# Replacements in a nanobody against an archaeal ArnR1-like protein

The target was an ArnR1-like winged helix-turn-helix domain-containing protein from Archaea.

Target sequence, possibly one domain of the protein: MDLEKAIMKRFLRKLINLNIWGGRHTELKNLQKALPSHLRGTKDAKKAVKSLINKGFLNIKPSTGEKHVSLNSHKKQEIYNFLEGK

Starting nanobody, numbered sequentially rather than by an antibody scheme: QVQLQESGGGLVQAGGSLRLSCTTSGFTSSIEFVSWFRQAPGEEREFVGAIGVYGGGADYADSVKGRFTISRDNAKNTFYLQMNSLKTEDTAVYYCAALLPDEPDPDESDYYWGQGTQVTVSS

Here is the predicted structure of the unmutated complex.
């Protein structure tokens, strides 16, 4: 979905700009700040997170509190290809 | 300077249809998505829907789902809001807004806004 794809790219760019790879993590709520508030929690925003996990681009760290996320450093080339592609 | 301009507003009877346009100009590369908002007198601005610039699907506020459709023309500089089955509650000034890819943590103040176009739905 094209709005979903735009959201996925914003999430990836935010994590790249923060250098959040592998062992470095940030809160999932912080990732949502890549979107203006009216797009947070929408169907497409939720699908975007699921799609990034399914592609292996995003790791979720289990925790007792807020979920944390990081970019999968083993998928670095694929992530950059996705940002540059259609 | 980036600019957006809405057009196509007017008076329409309840149950009727109207199509709004949002023309973009002055952008350097591309907009990632365009959002439509509306504001009735004495109320806060309300999100209507958004569409990504790659075409395809959009996301809508619950109050307009199934009645409104957002689309983009092939020239990629005009976005449309098709409003069907209009209700008196849809009366508002309608705005389009755009956000560029390089804004990392955006809020409404980071949007480029149009001037707005009035839609009045009479019974």
């Amino acid at each position: 979905m094209d709005l979903e794809k735009a959201i996925m790219k914003r999430f990836l760019r935010k994590l790249i700009n923060l250098n959040i790879w592998g062992g470095r993590h940030t809160e999932l709520k912080n990732l949502q700040k890549a979107l203006p508030s009216h797009l947070r929690g929408t169907k497409d925003a939720k699908k975007a997170v699921k799609s990034l996990i399914n592609k292996g681009f995003l790791n979720i760290k289990p925790s007792t509190g807020e979920k944390h996320v990081s970019l999968n450093s083993h998928k670095k080339q694929e992530i950059y290809n996705f940002l540059e592609g259609k | 300077q980036v600019q957006l301009q809405e057009s196509g507003g007017g008076l329409v009877q309840a149950g009727g249809s109207l199509r709004l346009s949002c023309t973009t100009s002055g952008f350097t590369s591309s907009i990632e998505f365009v959002s439509w908002f509306r504001q009735a007198p004495g109320e806060e601005r309300e999100f209507v829907g958004a569409i990504g610039v790659y075409g395809g699907g959009a996301d809508y506020a619950d109050s307009v789902k199934g009645r409104f459709t957002i689309s983009r023309d092939n020239a990629k500089n005009t976005f449309y809001l098709q409003m069907n089955s209009l209700k008196t509650e849809d009366t508002a000034v309608y705005y389009c807004a755009a956000l560029l890819p390089d804004e990392p943590d955006p809020d409404e103040s980071d949007y480029y806004w149009g001037q707005g176009t009035q839609v009045t739905v009479s019974s």

All structures and effects on binding were computed rather than measured, with each outcome reflecting how a predicted interface was rated.

Mutant 1. The replacement G52I, in the nanobody's CDR2 loop, was expected to hurt binding relative to the starting design. Isoleucine put a branched side chain where glycine had none, which can crowd a loop and restrict its backbone. Neither design could be placed reliably on the target, however, so no contacts were available to test that explanation.

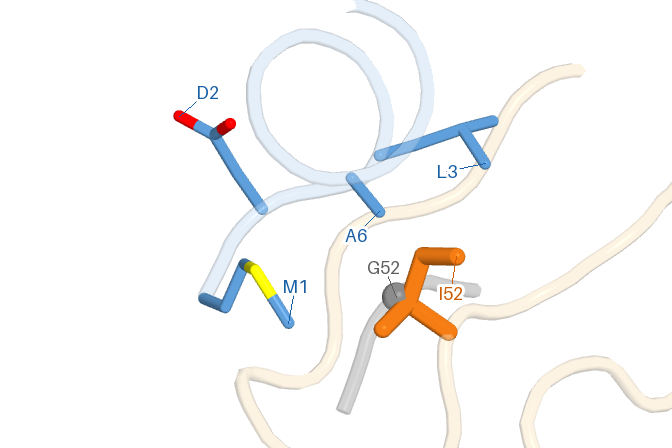
G52I is shown with the old side chain in gray, the new one in orange, and target Met1, Asp2, Leu3 and Ala6 in blue. Here and below, any dashes link polar atoms that lie close in one sampled model; some don't hold up in repeat predictions, and the text doesn't count them.

Mutant 2. In CDR3, E103D was expected to hurt. It kept the negative charge and shortened the side chain by one carbon. The binding position was uncertain with either acid, leaving the cost of this conservative change unexplained, and the starting design stayed in place.

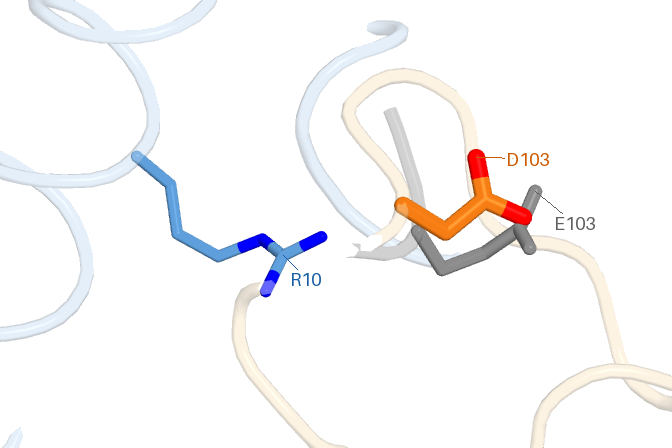
E103D is shown with target Arg10.

Mutant 3. G55R in CDR2 was combined with P106L in CDR3, and the pair was expected to hurt. One replacement exchanged a flexible glycine for a long, positive side chain, while the other removed proline's constraint on the backbone. There was no dependable model of the complex and no way to separate their effects. Both were dropped.

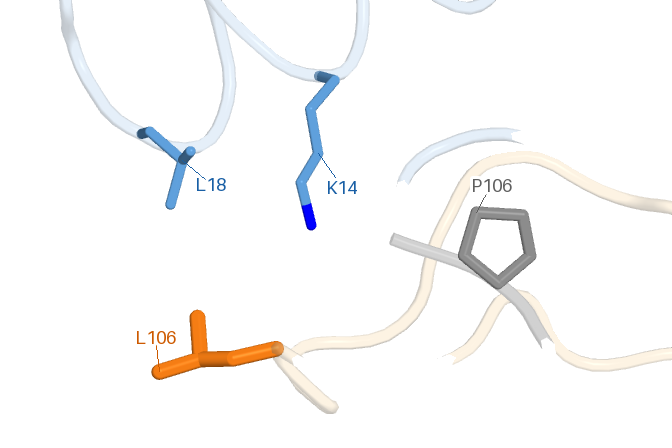
P106L is shown with target Lys14 and Leu18, with the old binder laid onto the new pose.

Mutant 4. Together, F33R in CDR1 and G55H in CDR2 were expected to hurt, and neither was kept. An aromatic, hydrophobic side chain became a charged one, and a glycine gave way to a polar ring. The nanobody's placement remained unresolved, so the loss could not be traced to a contact or to either replacement alone.

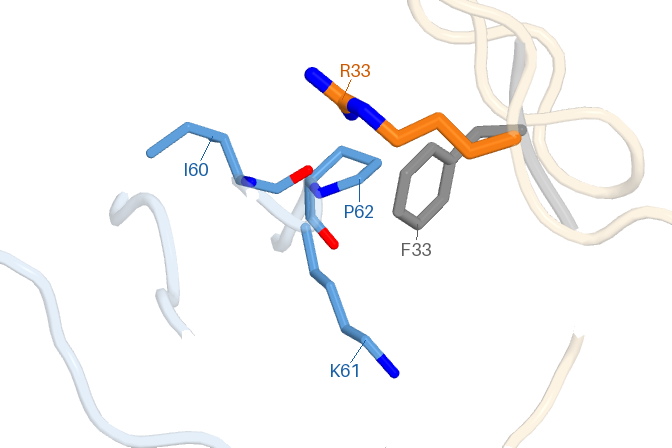
F33R appears with target Ile60, Lys61 and Pro62, with the old binder superimposed on the new pose.

Mutant 5. Pairing Y54T in CDR2 with L99E in CDR3 was expected to hurt. Threonine retained a hydroxyl group but lacked tyrosine's ring, and glutamate put a charge in place of a hydrophobic leucine. Both changes reduced nonpolar surface, though the models were too uncertain to show whether that mattered. The pair was discarded.

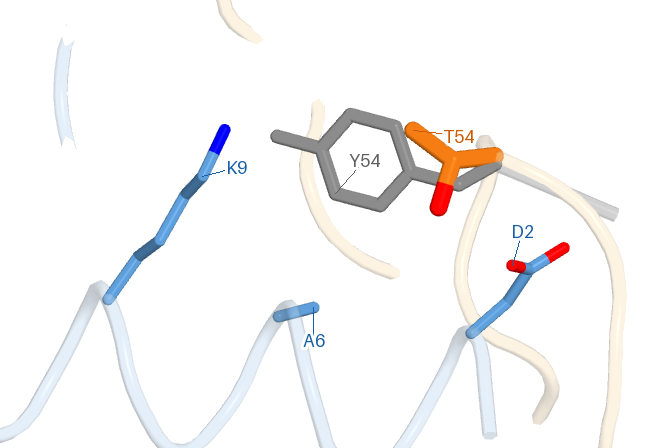
Y54T is shown with target Asp2, Ala6 and Lys9.

Mutant 6. G57Q, in CDR2, was expected to make little difference. The position apparently tolerated a longer, polar side chain without benefiting from it, and the nanobody still had no well-defined place on the target. Gly57 was retained.

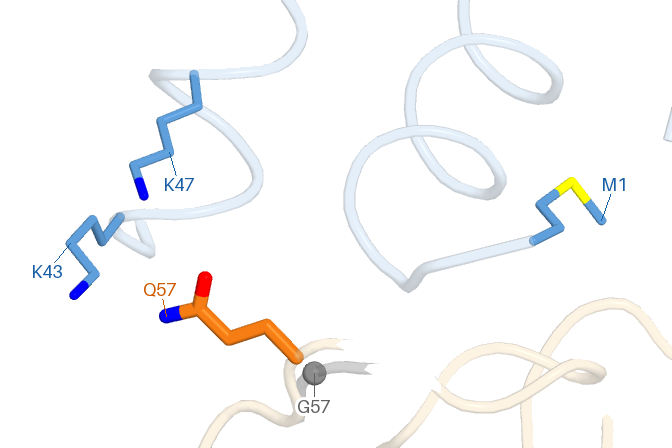
G57Q appears with target Met1, Lys43 and Lys47.

Mutant 7. On its own, the CDR3 replacement P106V was expected to hurt. Valine is nonpolar and close to proline in size, so the result suggested that proline's ring, or the loop shape it imposed, was useful. No trustworthy contacts supported that inference. Pro106 stayed.

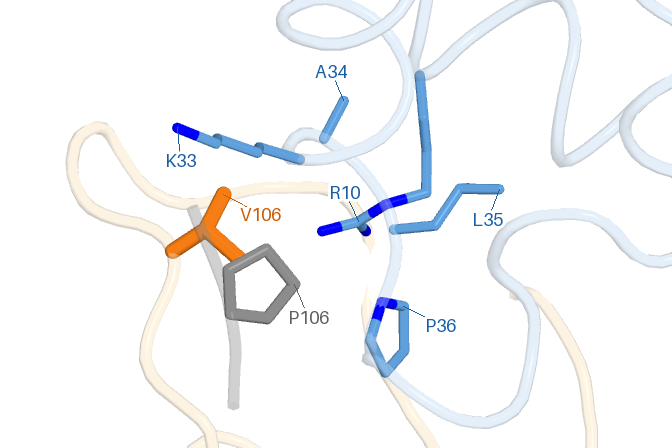
P106V is shown with target Arg10, Lys33, Ala34, Leu35 and Pro36.

Mutant 8. E32Q in CDR1 was expected to leave binding about the same. The replacement removed a negative charge while nearly preserving the side chain's shape. Because neither version docked convincingly, the result said little about what that charge might do in a settled interface. The starting sequence remained the best design so far.

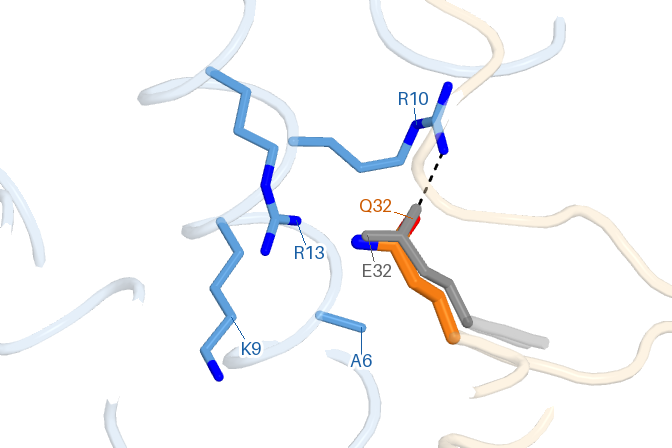
E32Q appears with target Ala6, Lys9, Arg10 and Arg13.

Mutant 9. E103S, in CDR3, was expected to help. The starting design had lacked a reliable pose, but this mutant had one, in which the backbone of Ser103 formed a hydrogen bond with target Arg10. Serine outperformed both glutamate and aspartate here, although an acid might have seemed the natural partner for arginine. A small, neutral side chain may have made it easier for the loop to present its backbone. This mutant became the best design so far.

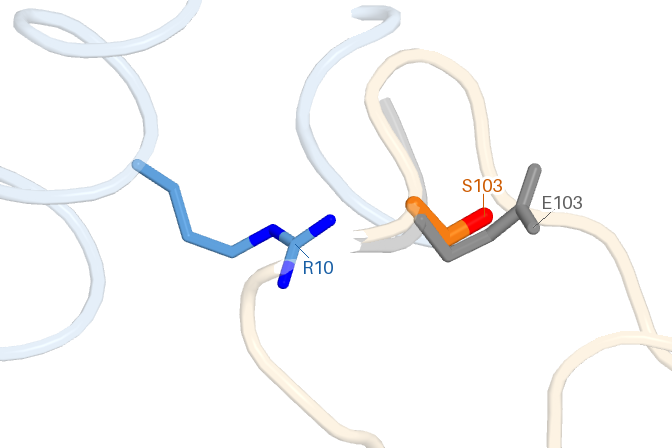
E103S is shown with target Arg10.

Mutant 10. Added to the design carrying Ser103, P101Q in CDR3 was expected to hurt. Proline and glutamine both only grazed target Arg10 and Arg13, so the local contacts did not explain the difference. Elsewhere, the nanobody's Phe33 left target Pro36 and settled against target Ala6, Ile7 and Arg10. Pro101 may therefore have mattered indirectly, by holding a loop shape that positioned other residues, and it was kept.

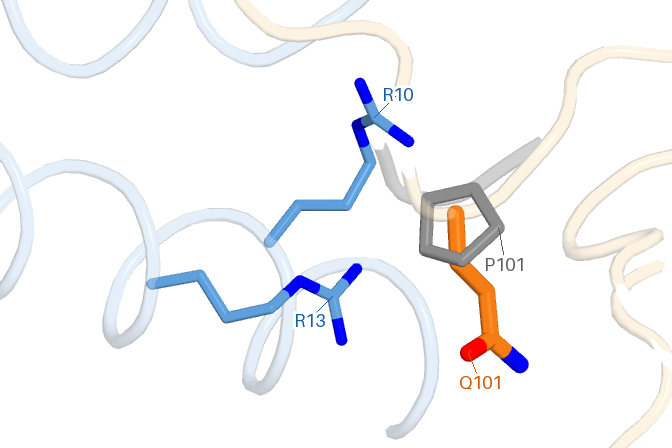
P101Q appears with target Arg10 and Arg13.

Mutant 11. The CDR2 replacement Y54D was expected to help greatly. Tyrosine had made only marginal contact with target Asp2. Aspartate lay against target Met1 and Asp2, with a backbone-to-backbone hydrogen bond to Met1 and another hydrogen bond to the backbone of Asp2. Its neighbors in the nanobody engaged as well: Gly56 paired its backbone with that of target Leu3, the backbone of Ala58 bonded to target Lys43, and Asp59 rested against target Thr42. Exchanging a bulky ring for a short hydrogen-bond acceptor probably let the loop fit more closely along the start of the target chain. Y54D joined E103S in the best design so far.

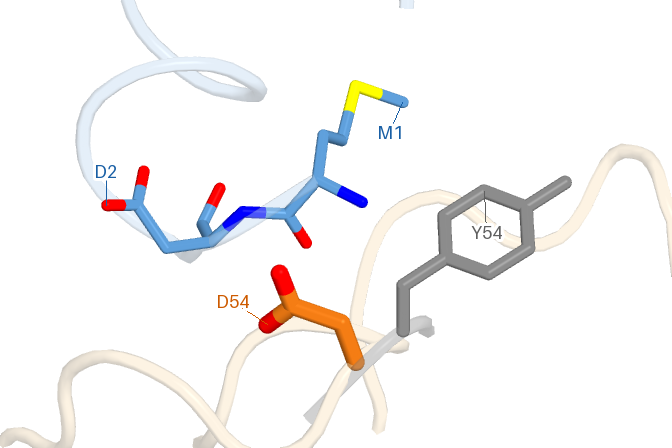
Y54D is shown with target Met1 and Asp2.

Mutant 12. A58N in CDR2 and Y111S in CDR3, made together, were expected to hurt severely. Beforehand, Ala58 had bonded through its backbone to target Lys43, while Tyr111 had packed against target Pro36 and His38 and formed a hydrogen bond with the histidine. Afterward, the complex could no longer be modeled with confidence. Serine was probably too short to replace the tyrosine's contacts, but asparagine could also have disturbed CDR2. Neither replacement was carried forward.

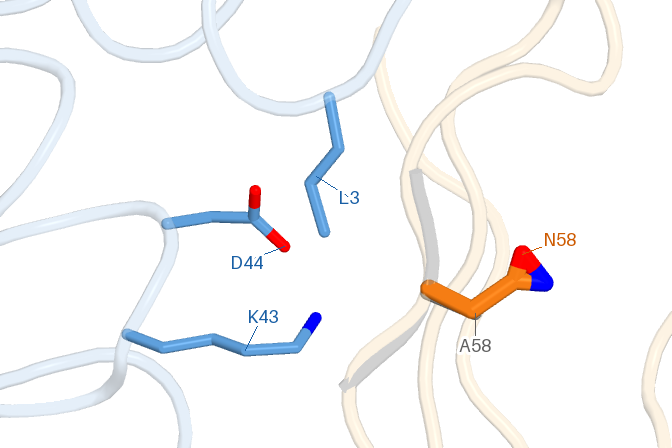
A58N appears with target Leu3, Lys43 and Asp44.

Mutant 13. A single CDR3 replacement, L99Q, was expected to hurt a great deal. Leucine had rested against target Arg10 and Pro36, and with glutamine the nanobody lost its well-defined pose. A proline ring and the carbon stem of an arginine both offer nonpolar surface, which likely suited leucine better than a polar amide. That reading also fit the poorer result of the pair containing L99E. Leu99 was retained.

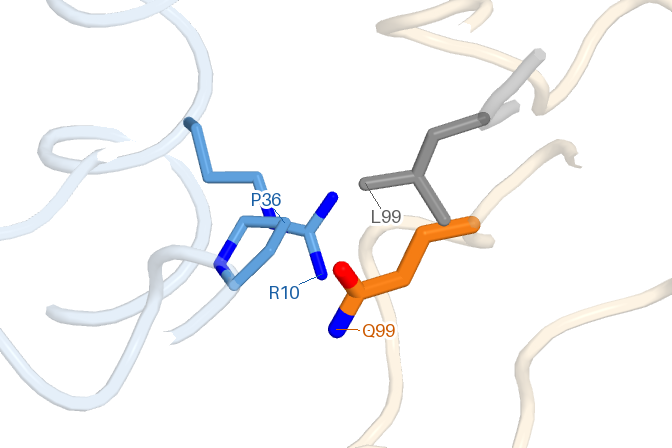
L99Q is shown with target Arg10 and Pro36.

Mutant 14. V53R and G57S, both in CDR2, were jointly expected to help. Arg53 preserved valine's backbone-to-backbone hydrogen bond with target Met1 and added packing against that residue. Ser57 only brushed target Leu3, Lys43 and Asp44, much as glycine had brushed Asp2, Leu3 and Asp44. The nanobody's Asp54 gave up its contacts with target Asp2 and gained a hydrogen bond to the backbone of Met1, while Gly56 lost its bond to target Leu3. A closer hold on Met1 may have outweighed those losses, although neither replacement was tested alone. Both entered the best design so far, alongside Y54D and E103S.

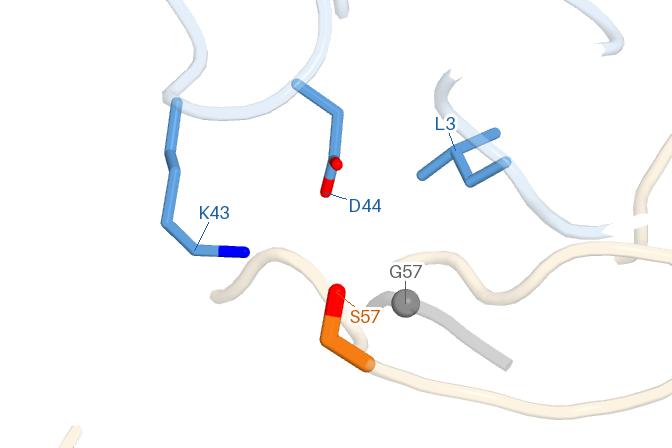
G57S appears with target Leu3, Lys43 and Asp44.

Mutant 15. Combining F33P in CDR1 with P106N in CDR3 was expected to hurt badly. Phe33 had covered target Leu3, Pro36 and Leu39, and Pro106 had fitted against target Ala34, Leu35 and Pro36. The mutant had no dependable binding position. Both replacements removed side chains suited to this hydrophobic patch, and both could have reshaped a loop by adding or removing a proline. Their shares of the loss were unknown, and the pair was dropped.

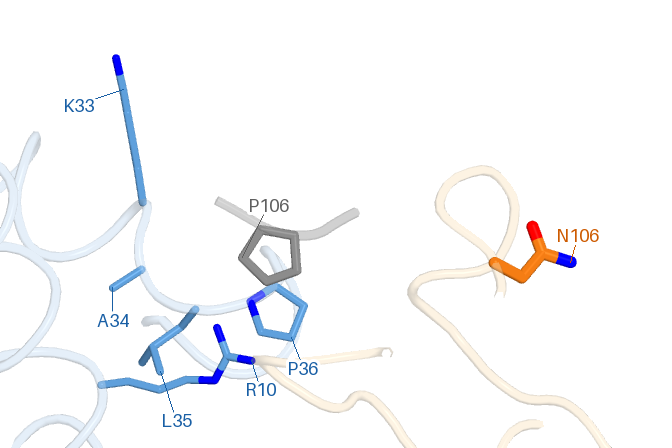
P106N is shown with target Arg10, Lys33, Ala34, Leu35 and Pro36, with the mutant laid onto the earlier design's pose.

Mutant 16. D59W, in CDR2, was expected to hurt. Aspartate had packed against target Leu3, Thr42 and Asp44, formed hydrogen bonds with Thr42 and the backbone of Asp44, and made a salt bridge with target Lys43. Tryptophan contacted target Leu3, Ile7, Leu39, Asp44 and Ala45 but made none of those polar interactions, and the bond from the nanobody's Ala58 to Lys43 also disappeared. The polar network seemed to be worth more than broader packing, even though it placed Asp59 near the like charge of target Asp44. Asp59 stayed.

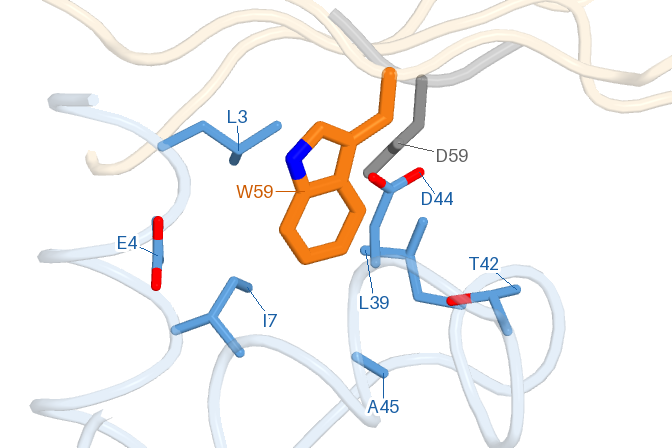
D59W appears with target Leu3, Glu4, Ile7, Leu39, Thr42, Asp44 and Ala45.

Mutant 17. The CDR2 pair G52F and R53K was expected to hurt substantially. Gly52 had lightly touched the target's first three residues, whereas phenylalanine pressed against target Asp2 and Ala6. Lys53 made no steady contact, giving up arginine's packing and backbone bond with target Met1. The nanobody's Asp54 also lost both hydrogen bonds to Met1, and its Glu32 no longer packed there. The new ring may have pushed the loop away from the end of the target chain, which would agree with the result for G52I, but a contribution from lysine could not be excluded. Neither was kept.

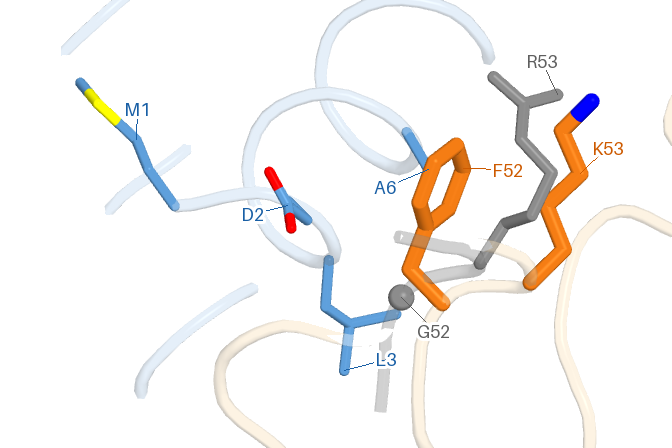
G52F and R53K are shown with target Met1, Asp2, Leu3 and Ala6.

Mutant 18. Within CDR3, L99H together with P106I was expected to hurt sharply. Leu99 had lain against target Arg10 and Pro36, and Pro106 against target Ala34 through Pro36. With both replaced, the nanobody's placement became uncertain. Histidine is more polar and differently shaped than leucine, and isoleucine cannot constrain a backbone as proline does. Since L99Q and P106V had each been unfavorable alone, either position could have contributed. The best design so far was unchanged.

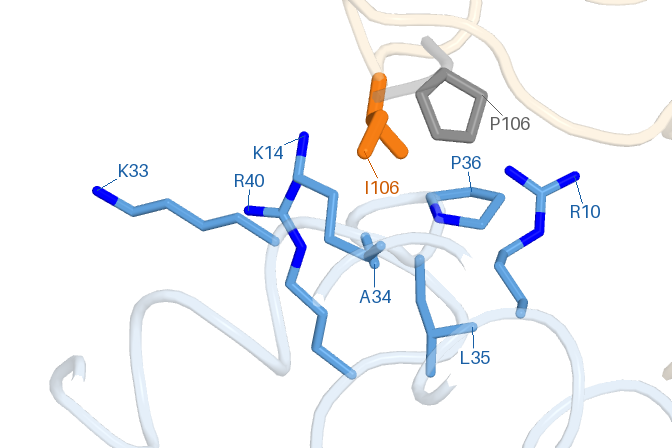
P106I appears with target Arg10, Lys14, Lys33, Ala34, Leu35, Pro36 and Arg40.

Mutant 19. In CDR1, I31Y was expected to hurt. Isoleucine had only skimmed target Met1, and tyrosine found no consistent partner on the target. The nanobody's Arg53 also stopped packing against Met1, suggesting that the larger ring disturbed the neighboring loop while adding nothing of its own. Ile31 was retained.

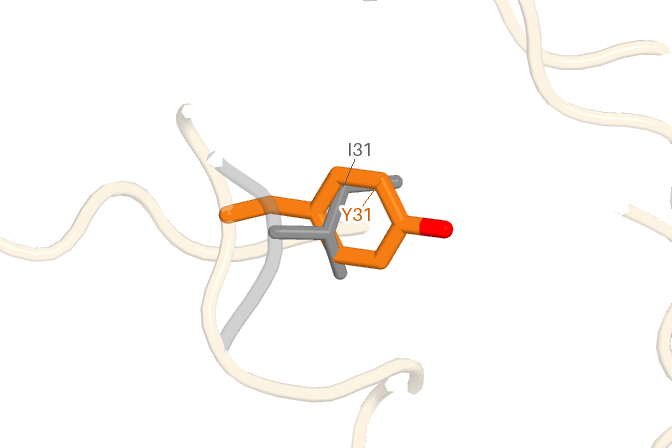
I31Y is shown with no target residue close enough to be drawn.

The best design overall was mutant 14, which carried V53R, Y54D, G57S and E103S. It was predicted to bind far better than the starting nanobody, and its interface was modeled with confidence.

Final sequence: QVQLQESGGGLVQAGGSLRLSCTTSGFTSSIEFVSWFRQAPGEEREFVGAIGRDGGSADYADSVKGRFTISRDNAKNTFYLQMNSLKTEDTAVYYCAALLPDSPDPDESDYYWGQGTQVTVSS

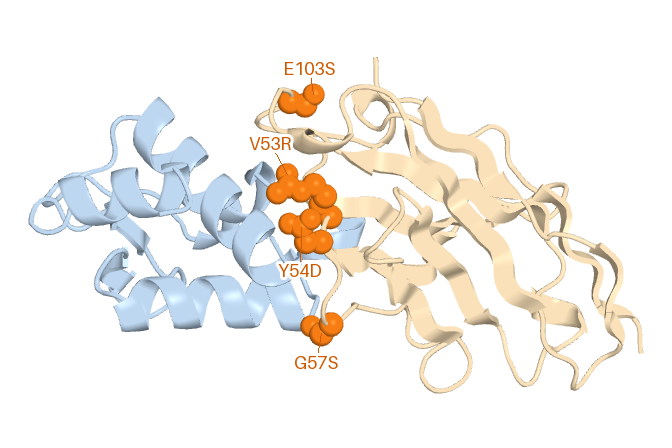
The whole final complex is shown with the target in pale blue, the binder in pale orange, and the side chains that differ from the start as orange spheres.

Taken together, the predictions favored a binder that covered the target's largely nonpolar surface at Leu3, Ala34 to Pro36, His38 and Leu39 with hydrophobic and aromatic side chains. The nanobody's Phe33, Leu99, Pro106 and Tyr111 all met target Pro36, while framework residues Phe37 and Phe47 lay against target His38. Single replacements supported leucine at position 99 and proline at 106. Phe33 and Tyr111 were changed only in pairs, and the framework residues were untested.

Around that patch, the favored design matched the target's positive charges with acids: Glu32 with target Arg10 and Arg13, Asp105 with target Lys14, and Asp59 with target Lys43. Of these, Asp59 had the clearest support from the mutants. Backbone hydrogen bonds supplied much of the rest, from the nanobody's Arg53 and Asp54 to target Met1, from Ala58 to target Lys43, and from Leu100 and Ser103 to target Arg10. In these stretches the predictions preferred a short aspartate to tyrosine at position 54, and a small, neutral serine to either acid at 103.

The changes to avoid, on this computed evidence, were added bulk at nanobody positions 31 and 52, a polar side chain at 99, loss of proline at 101 or 106, and exchanging the polar network at 59 for a large hydrophobic ring.